Substitutions in a minibinder against a Streptomyces DUF4265 protein

The target is a DUF4265 domain-containing protein from Streptomyces.

Target sequence: MTNPEGPYVKVHFRLETEDDWPPASVESLWAVDQGDGTARLDNIPWFVRGIACGDIVATEPDEEGMRWAGEVVRRSEHRTIRLIVLRDGGSGAARQGVINAFHDLGAYGEGIERFGMVALDVPPTADLSKVQRPLNHGLAKEWWDMEEGCITAQWRATSAG

Starting binder sequence: EKSEEEEEEEEIEKYLKYLEKLKEELYEKKRKNTKSEEEREELRKAMFKVFGLYDYLLDRLKNGGGKSKKSRGHSDVQLKLPFLQ

Computed backbone of the complex, before any changes:
């Protein structure tokens, strides 16, 4: 075995569009082939719901060899949060500032290119109150709006209290 | 005689003008501090749709259609126009 993280494959998710959103029919994530018909996701999902980085999903190849995602076989307990950054006109600098600030808090972020948005991955090791408090503060300050792409019971319990 | 590309750009520009009006309306609704949780949730969904589509379509006019920039480091999406199936 020459690649401890490999082999890498693409796994495709069909997206459901409601009222023209999102403007995409398929989202493809890089994943690590597990060798048993499953794959461990290695990207932050941008649009697919109920899926997080690190989740292991079943895969179903089609006649052309494209791997389509099936059910989640094992949840990673990562959370996927999406933000529309509103402060400072939603500039690229403002988005990068958000990414950097949450990285310092243990959440990994990237820009959702072309959409003026930020995707955050909150790993199971993150201190949830350290992530949730700034998220809620920014919501109250109208610094961004927030969508929960995939959350855990632990996340729900702490946000309700 | 217009090409398909020119017709597409004209449709995008019309949609952008419509979305600009919606963005102003959404900001006004947000300022008025909606009362119910259902109203806040619907506003949140509208914010993502309207602002996301606006940025996407504006980018499409400047940089053309198709897939987002690829790398192993992030997600890849098969993009489409909202007025096409």
């Amino acid at each position: 075995m020459t690649n401890p993280e490999g082999p890498y494959v693409k796994v495709h998710f069909r997206l459901e569009t409601e009222d023209d959103w999102p403007p995409a029919s398929v989202e493809s994530l890089w994943a690590v082939d597990q060798g048993d018909g499953t794959a461990r996701l290695d990207n932050i999902p941008w649009f697919v719901r109920g899926i997080a980085c690190g989740d292991i999903v079943a895969t179903e190849p089609d006649e052309e060899g494209m791997r389509w995602a099936g059910e989640v076989v094992r949840r990673s307990e990562h959370r996927t949060i999406r933000l529309i950054v509103l402060r400072d006109g939603g500039s690229g600098a403002a988005r990068q500032g958000v990414i950097n600030a949450f990285h310092d808090l243990g959440a990994y972020g990237e820009g959702i290119e072309r959409f003026g948005m930020v995707a955050l991955d909150v790993p199971p090791t993150a201190d949830l109150s350290k992530v949730q408090r700034p998220l809620n503060h920014g919501l109250a300050k109208e610094w961004w709006d927030m969508e929960e792409g995939c959350i855990t019971a632990q996340w729900r319990a702490t946000s309700a209290g | 005689e217009k090409s398909e590309e020119e017709e597409e750009e004209e449709e995008i520009e019309k949609y952008l003008k419509y979305l600009e009006k919606l963005k102003e309306e959404l900001y006004e609704k947000k300022r008025k501090n909606t009362k119910s949780e259902e109203e806040r949730e619907e506003l949140r969904k509208a914010m993502f749709k309207v602002f996301g589509l606006y940025d996407y379509l504006l980018d499409r006019l400047k940089n053309g259609g198709g897939k987002s920039k690829k790398s192993r480091g992030h997600s890849d999406v098969q993009l489409k126009l909202p007025f096409l199936q």

All structures and outcomes here are computed predictions, and none has been confirmed by experiment.

The first design, Pro82→Arg, scores far below the starting binder. Pro82, in the binder's C-terminal loop, rests against target Asp20. Arginine could in principle pair with that acid, but no reliable pose emerges, perhaps because the loop depends on proline's rigidity.

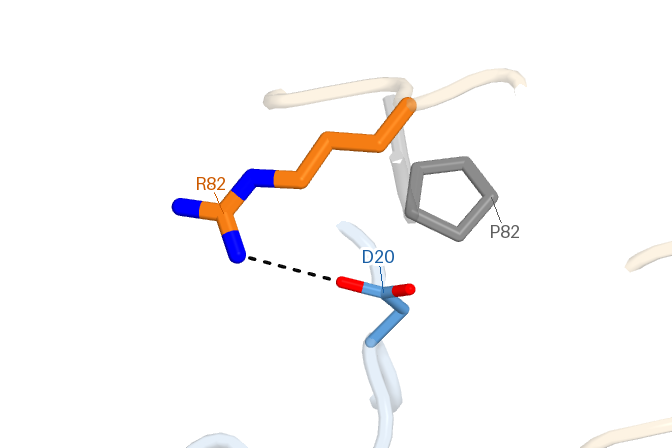
Pro82→Arg beside target Asp20, with the old side chain gray, the new one orange and target residues blue. Throughout, dashed lines are the polar contacts of just the one model drawn; the discussion ignores those that don't recur across predictions.

Arg72→Lys scores level with the start, which remains the running best. The loop arginine lies against target Tyr8, whereas lysine finds no lasting partner. Elsewhere, the backbone of binder Lys67 gains a hydrogen bond to target Arg114. The Tyr8 contact appears dispensable.

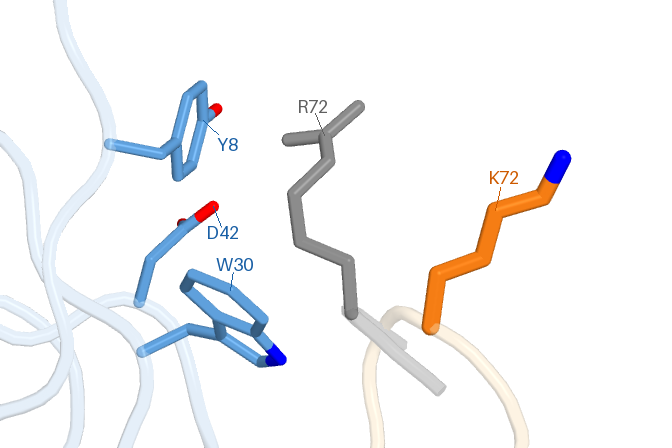
Arg72→Lys with target Tyr8, Trp30 and Asp42.

With Asp59→Glu, the design falls below the running best. Asp59, on the binder's second helix, forms a salt bridge with target Arg114. Glutamate keeps the charge but yields no dependable pose, suggesting that its extra methylene spoils the fit.

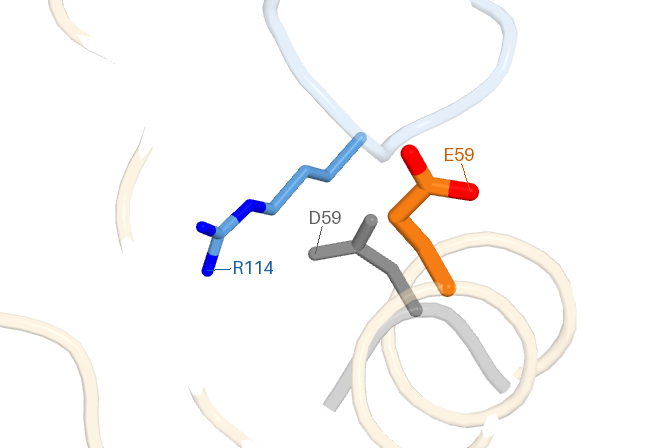
Asp59→Glu with target Arg114.

Ala46→Glu/Lys49→Glu scores far below the running best and cannot be placed with confidence. Both positions are on the second helix. Ala46 has no regular partner, while Lys49 lies against target Asp19 and Trp21 and hydrogen bonds to the Asp19 backbone. Added negative charge near this acidic target loop may be repelled, though neither substitution is tested alone.

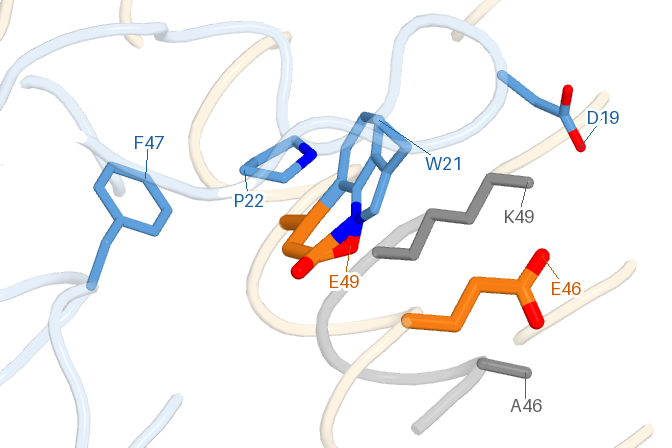
Ala46→Glu/Lys49→Glu with target Asp19, Trp21, Pro22 and Phe47.

Tyr27→Asn/Ser75→Gly scores above the running best and replaces it. On the first helix, Tyr27 only grazes target Leu86, and asparagine makes no persistent contact. In the loop, Ser75 hydrogen bonds to target Glu27 and touches Trp46, whereas glycine bonds through its backbone to target Asn43. Neighboring binder His74 gains hydrogen bonds to target Glu27, Trp46 and Glu110. Glycine's flexibility may let the loop settle better, but the gain belongs to the pair.

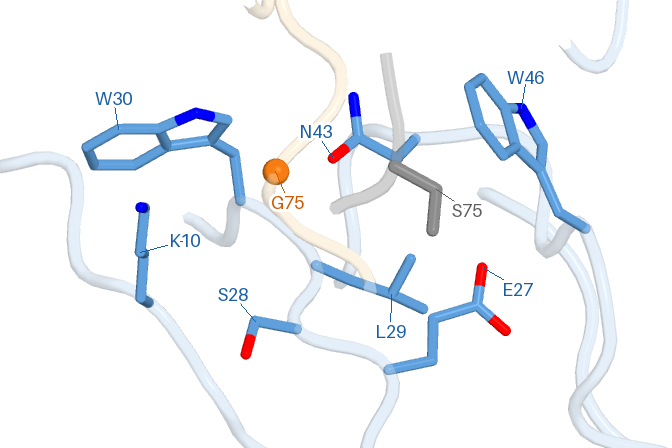
Ser75→Gly with target Glu27, Asn43, Trp46 and their neighbors.

Leu79→His comes in below the new running best. Leu79, on the binder's short strand, packs against target Arg114 and Phe115. In a shifted pose, histidine instead hydrogen bonds to target Glu27 and touches Leu29, Asn43 and Trp46, while binder Tyr15 loses its hydrogen bond to target Asp20. The strand seems to slip out of register without its hydrophobic anchor, and the new contacts do not compensate.

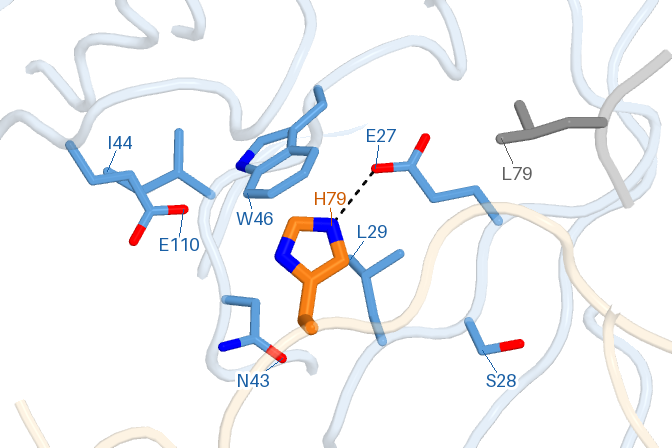
Leu79→His, with the old binder laid onto the new pose, near target Glu27, Leu29, Asn43 and Trp46.

For Lys49→Leu/Gly73→Met, the score is far below the running best, with no trustworthy pose. Leucine cannot supply lysine's charge or its hydrogen bond to target Asp19. Methionine adds bulk where the binder's loop backbone bonds to target Asn43. Either could be responsible.

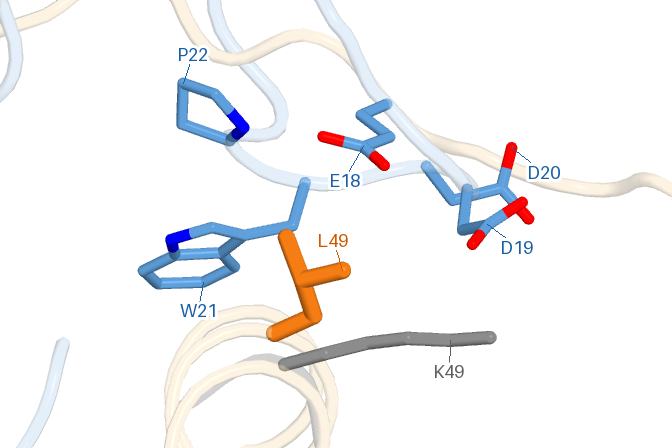
Lys49→Leu, laid onto the earlier design's pose, beside target Glu18, Asp19, Asp20, Trp21 and Pro22.

Lys49→Asp/His74→Gln also lands far below the running best, and its placement is uncertain. Aspartate brings negative charge toward the target's acidic loop, and glutamine removes the ring that sits on target Trp46 and bonds to Glu27. Every design replacing Lys49 has fared badly, which suggests that the lysine matters, although another substitution always accompanies it.

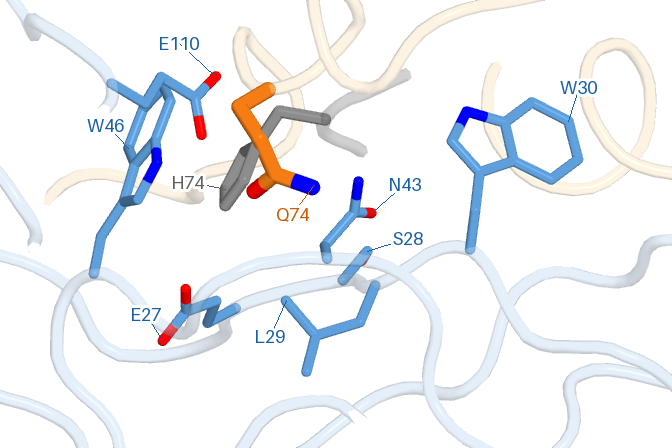
His74→Gln with target Glu27, Asn43, Trp46, Glu110 and their neighbors.

Phe51→Arg scores above the running best and is carried forward. On the second helix, phenylalanine packs against target Ile84 and Leu86. Arginine keeps those contacts and adds a salt bridge to target Asp145. Binder Lys30 gives up its own bridge to Asp145 for one with target Glu142, and binder Lys49 pairs with target Glu18. Arginine probably suits this spot because its hydrocarbon stem covers a hydrophobic patch while its charged tip reaches the acid beside it.

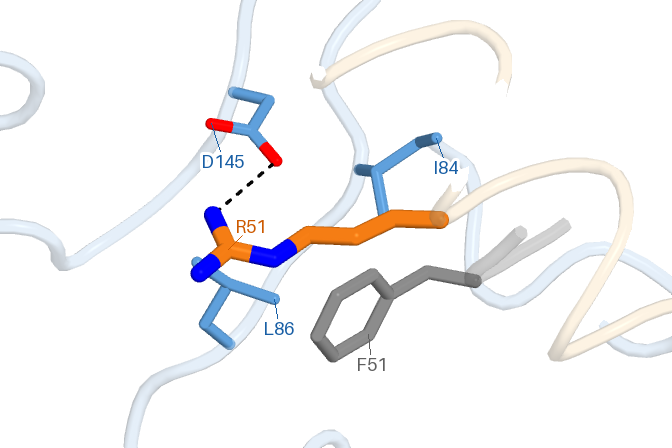
Phe51→Arg with target Ile84, Leu86 and Asp145.

Lys70→Glu/Asp76→Glu roughly ties the running best and is not kept. At loop position 70, a positive charge near target Lys10 gives way to a salt bridge with it. On the strand, Glu76 preserves aspartate's bridge to Lys10 and its backbone pairing with target Ser28. Binder His74 loses contact with target Asn43. A better charge match evidently does not guarantee a higher score.

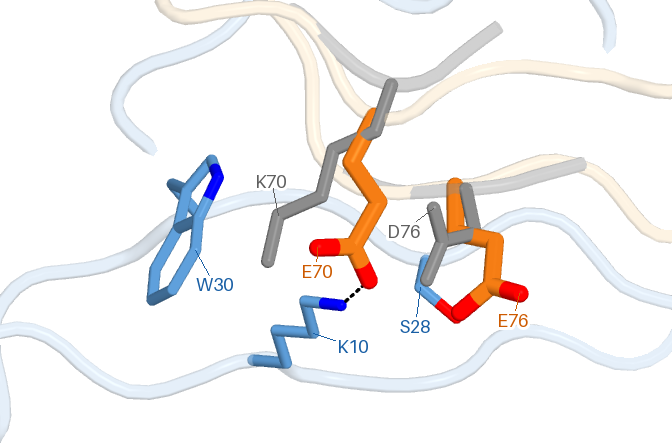
Lys70→Glu/Asp76→Glu with target Lys10, Ser28 and Trp30.

Tyr56→Leu/Asp76→Ala drops far below the running best. On the second helix, leucine retains tyrosine's contacts with target Pro23 and Phe115 but no longer reaches Arg114. Ala76 still pairs with the backbone of target Ser28 but cannot form the salt bridge to Lys10. Both losses plausibly contribute, and their shares are unknown.

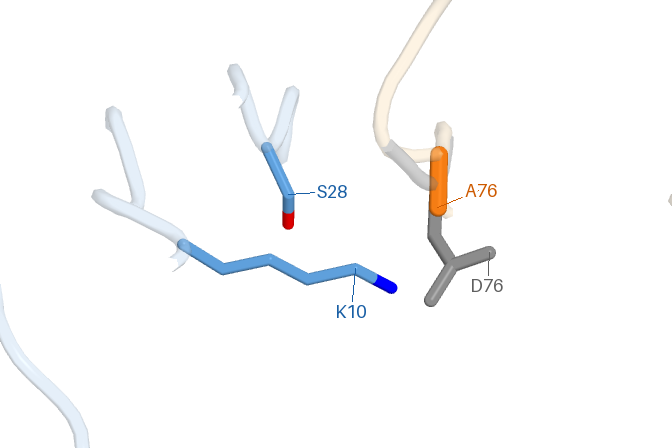
Asp76→Ala with target Lys10 and Ser28.

Phe48→Arg/Gln78→Lys scores far below the running best, leaving no credible pose. Phe48, on the second helix, nestles among target Trp21, Arg82, Leu83, Ile84, Asp145, Met146 and Glu147. Gln78 pairs its backbone with target Ser25 and Val26, which lysine could also do in principle. Losing the enclosed aromatic ring is the likelier cause, though this pair cannot establish it.

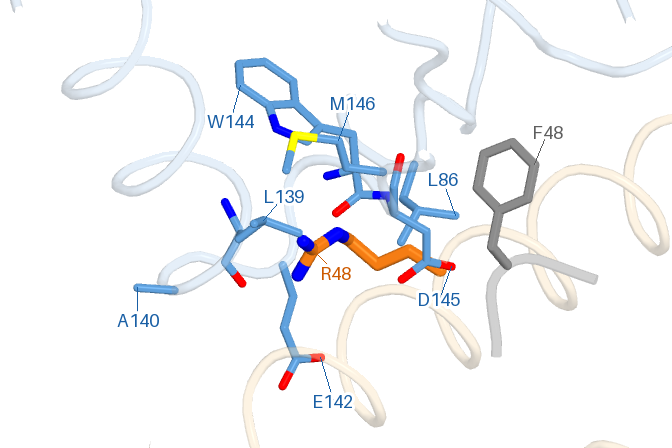
Phe48→Arg, laid onto the earlier design's pose, near target Leu86, Glu142, Trp144, Asp145 and Met146.

Gly73→Asn/Phe83→Trp rises above the running best and takes its place. Asn73 keeps glycine's backbone hydrogen bond to target Asn43, and neither aromatic residue at loop position 83 holds a stable contact. Binder Lys80 even loses a hydrogen bond to target Thr17. The contacts do not explain this gain.

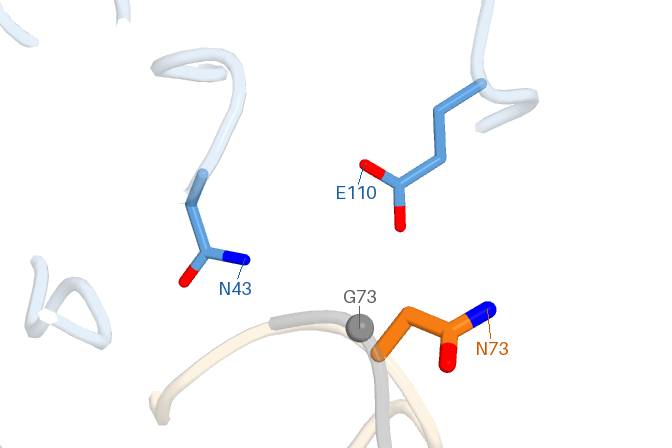
Gly73→Asn with target Asn43 and Glu110.

With Phe48→Met/Val77→Ile, the score sinks far below the running best and no pose is reliable. Methionine trades the flat ring in the pocket around target Ile84 and Met146 for a flexible chain. Isoleucine enlarges a strand residue that packs against target Trp46 and Phe47. Both remain hydrophobic, so shape probably matters at one or both sites.

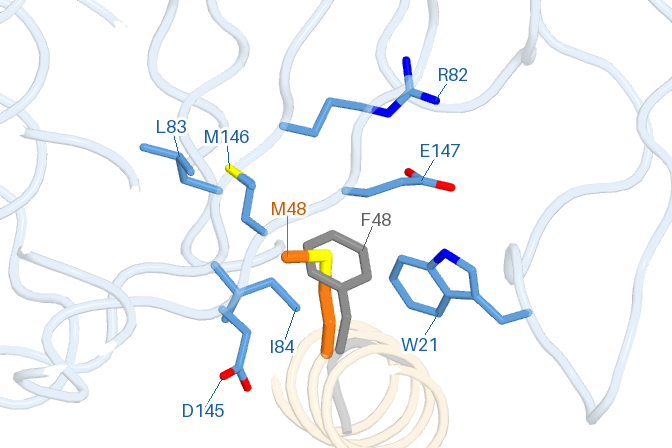
Phe48→Met with target Trp21, Arg82, Leu83, Ile84, Asp145, Met146 and Glu147.

Leu79→His, now made in the updated running best, again scores below it. The pose shifts as before, with histidine near target Glu27 and Trp46 instead of Arg114 and Phe115. Binder Phe48 also loses target Trp21, and binder Asp59 loses its salt bridge to Arg114. The repeat supports the idea that leucine holds the strand in register.

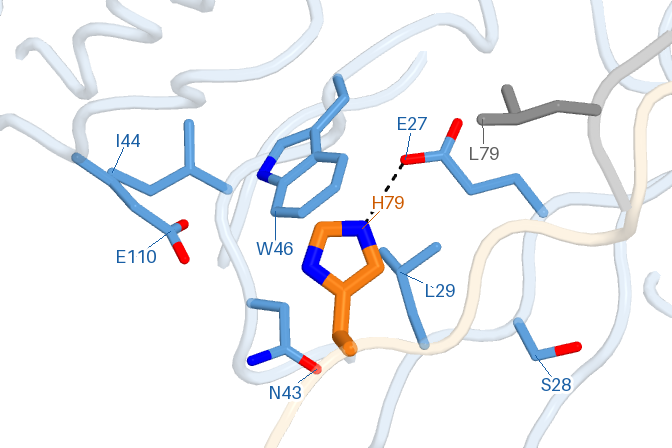
Leu79→His, with the old binder laid onto the new pose, among target Glu27, Ser28, Leu29, Asn43 and Trp46.

Tyr15→Arg/Val77→Ala scores far below the running best. On the first helix, arginine turns tyrosine's hydrogen bond with target Asp20 into a salt bridge. Alanine, however, loses valine's packing against target Trp46 and Phe47. That lost hydrophobic contact is a plausible cause, but an effect of Arg15 cannot be excluded.

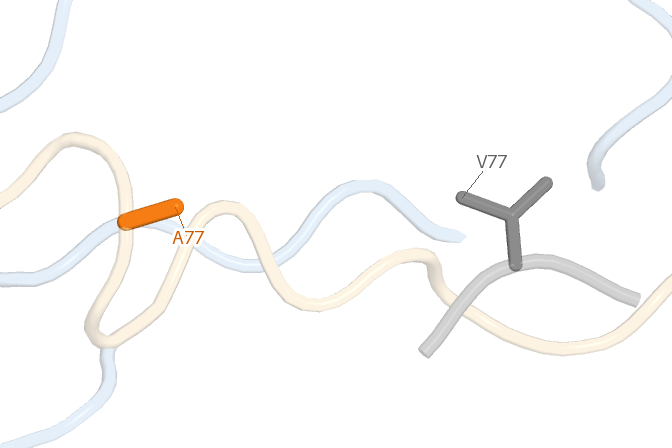
Val77→Ala, with the old binder laid onto the new pose and no target residue close enough to be drawn.

Phe48→Ile falls far below the running best, without a dependable pose. This substitution isolates position 48, so here the loss can be assigned to it. Isoleucine is hydrophobic, but its shorter, branched side chain presumably cannot fill the space between target Trp21, Ile84 and Met146 as the ring does. The same need for a ring would fit the arginine and methionine results.

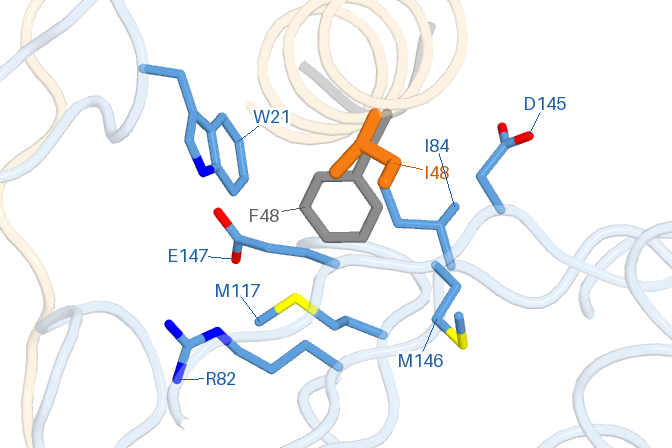
Phe48→Ile, laid onto the earlier design's pose, with target Trp21, Arg82, Ile84, Met146 and their neighbors.

Asp55→Asn scores above the running best and is kept. Both side chains sit on the second helix against target Phe115, but asparagine adds a hydrogen bond to that residue's backbone. Its amide can donate a hydrogen bond, which a charged aspartate cannot, and this probably accounts for the gain at almost unchanged size.

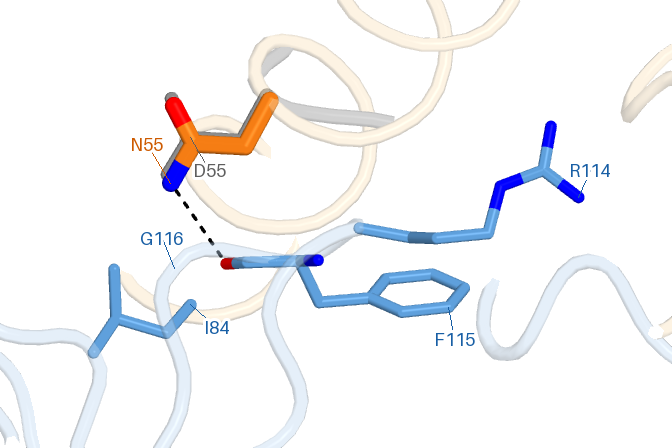
Asp55→Asn with target Ile84, Arg114, Phe115 and Gly116.

The best design overall carries Tyr27→Asn/Phe51→Arg/Asp55→Asn/Gly73→Asn/Ser75→Gly/Phe83→Trp. It scores far above the start, and its interface is predicted with confidence.

Final binder sequence: EKSEEEEEEEEIEKYLKYLEKLKEELNEKKRKNTKSEEEREELRKAMFKVRGLYNYLLDRLKNGGGKSKKSRNHGDVQLKLPWLQ

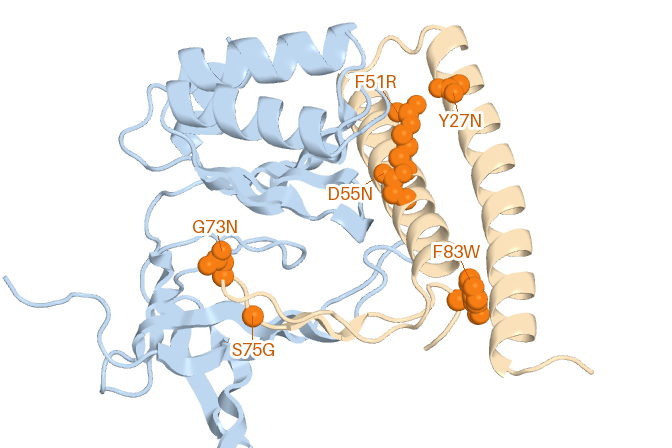
The whole final complex, with the target pale blue, the binder pale orange and side chains that differ from the start as orange spheres.

The predictions favor a binder that meets this target with both a helix and a short strand. On the helix, they favor phenylalanine at 48 in the pocket around target Ile84 and Met146, arginine at 51 spanning target Leu86 and Asp145, asparagine at 55 for the target Phe115 backbone, and aspartate at 59 for target Arg114. Binder Lys49, facing target Glu18 and Asp19, and binder Tyr56, on target Pro23 and Phe115, also look worth keeping, though that evidence comes from paired substitutions.

Along the strand, which pairs with target Ser25, Val26 and Ser28, the predictions favor leucine at 79 against target Phe115. Less directly, they support an acid at 76 for target Lys10, valine at 77 against target Trp46 and Phe47, and histidine at 74 and glycine at 75 in the preceding loop. They argue against replacing binder Phe48 or Pro82, lengthening Asp59, putting histidine at 79, or bringing acids toward the target's acidic loop. New polar contacts appear to help most when the existing packing and pose are preserved.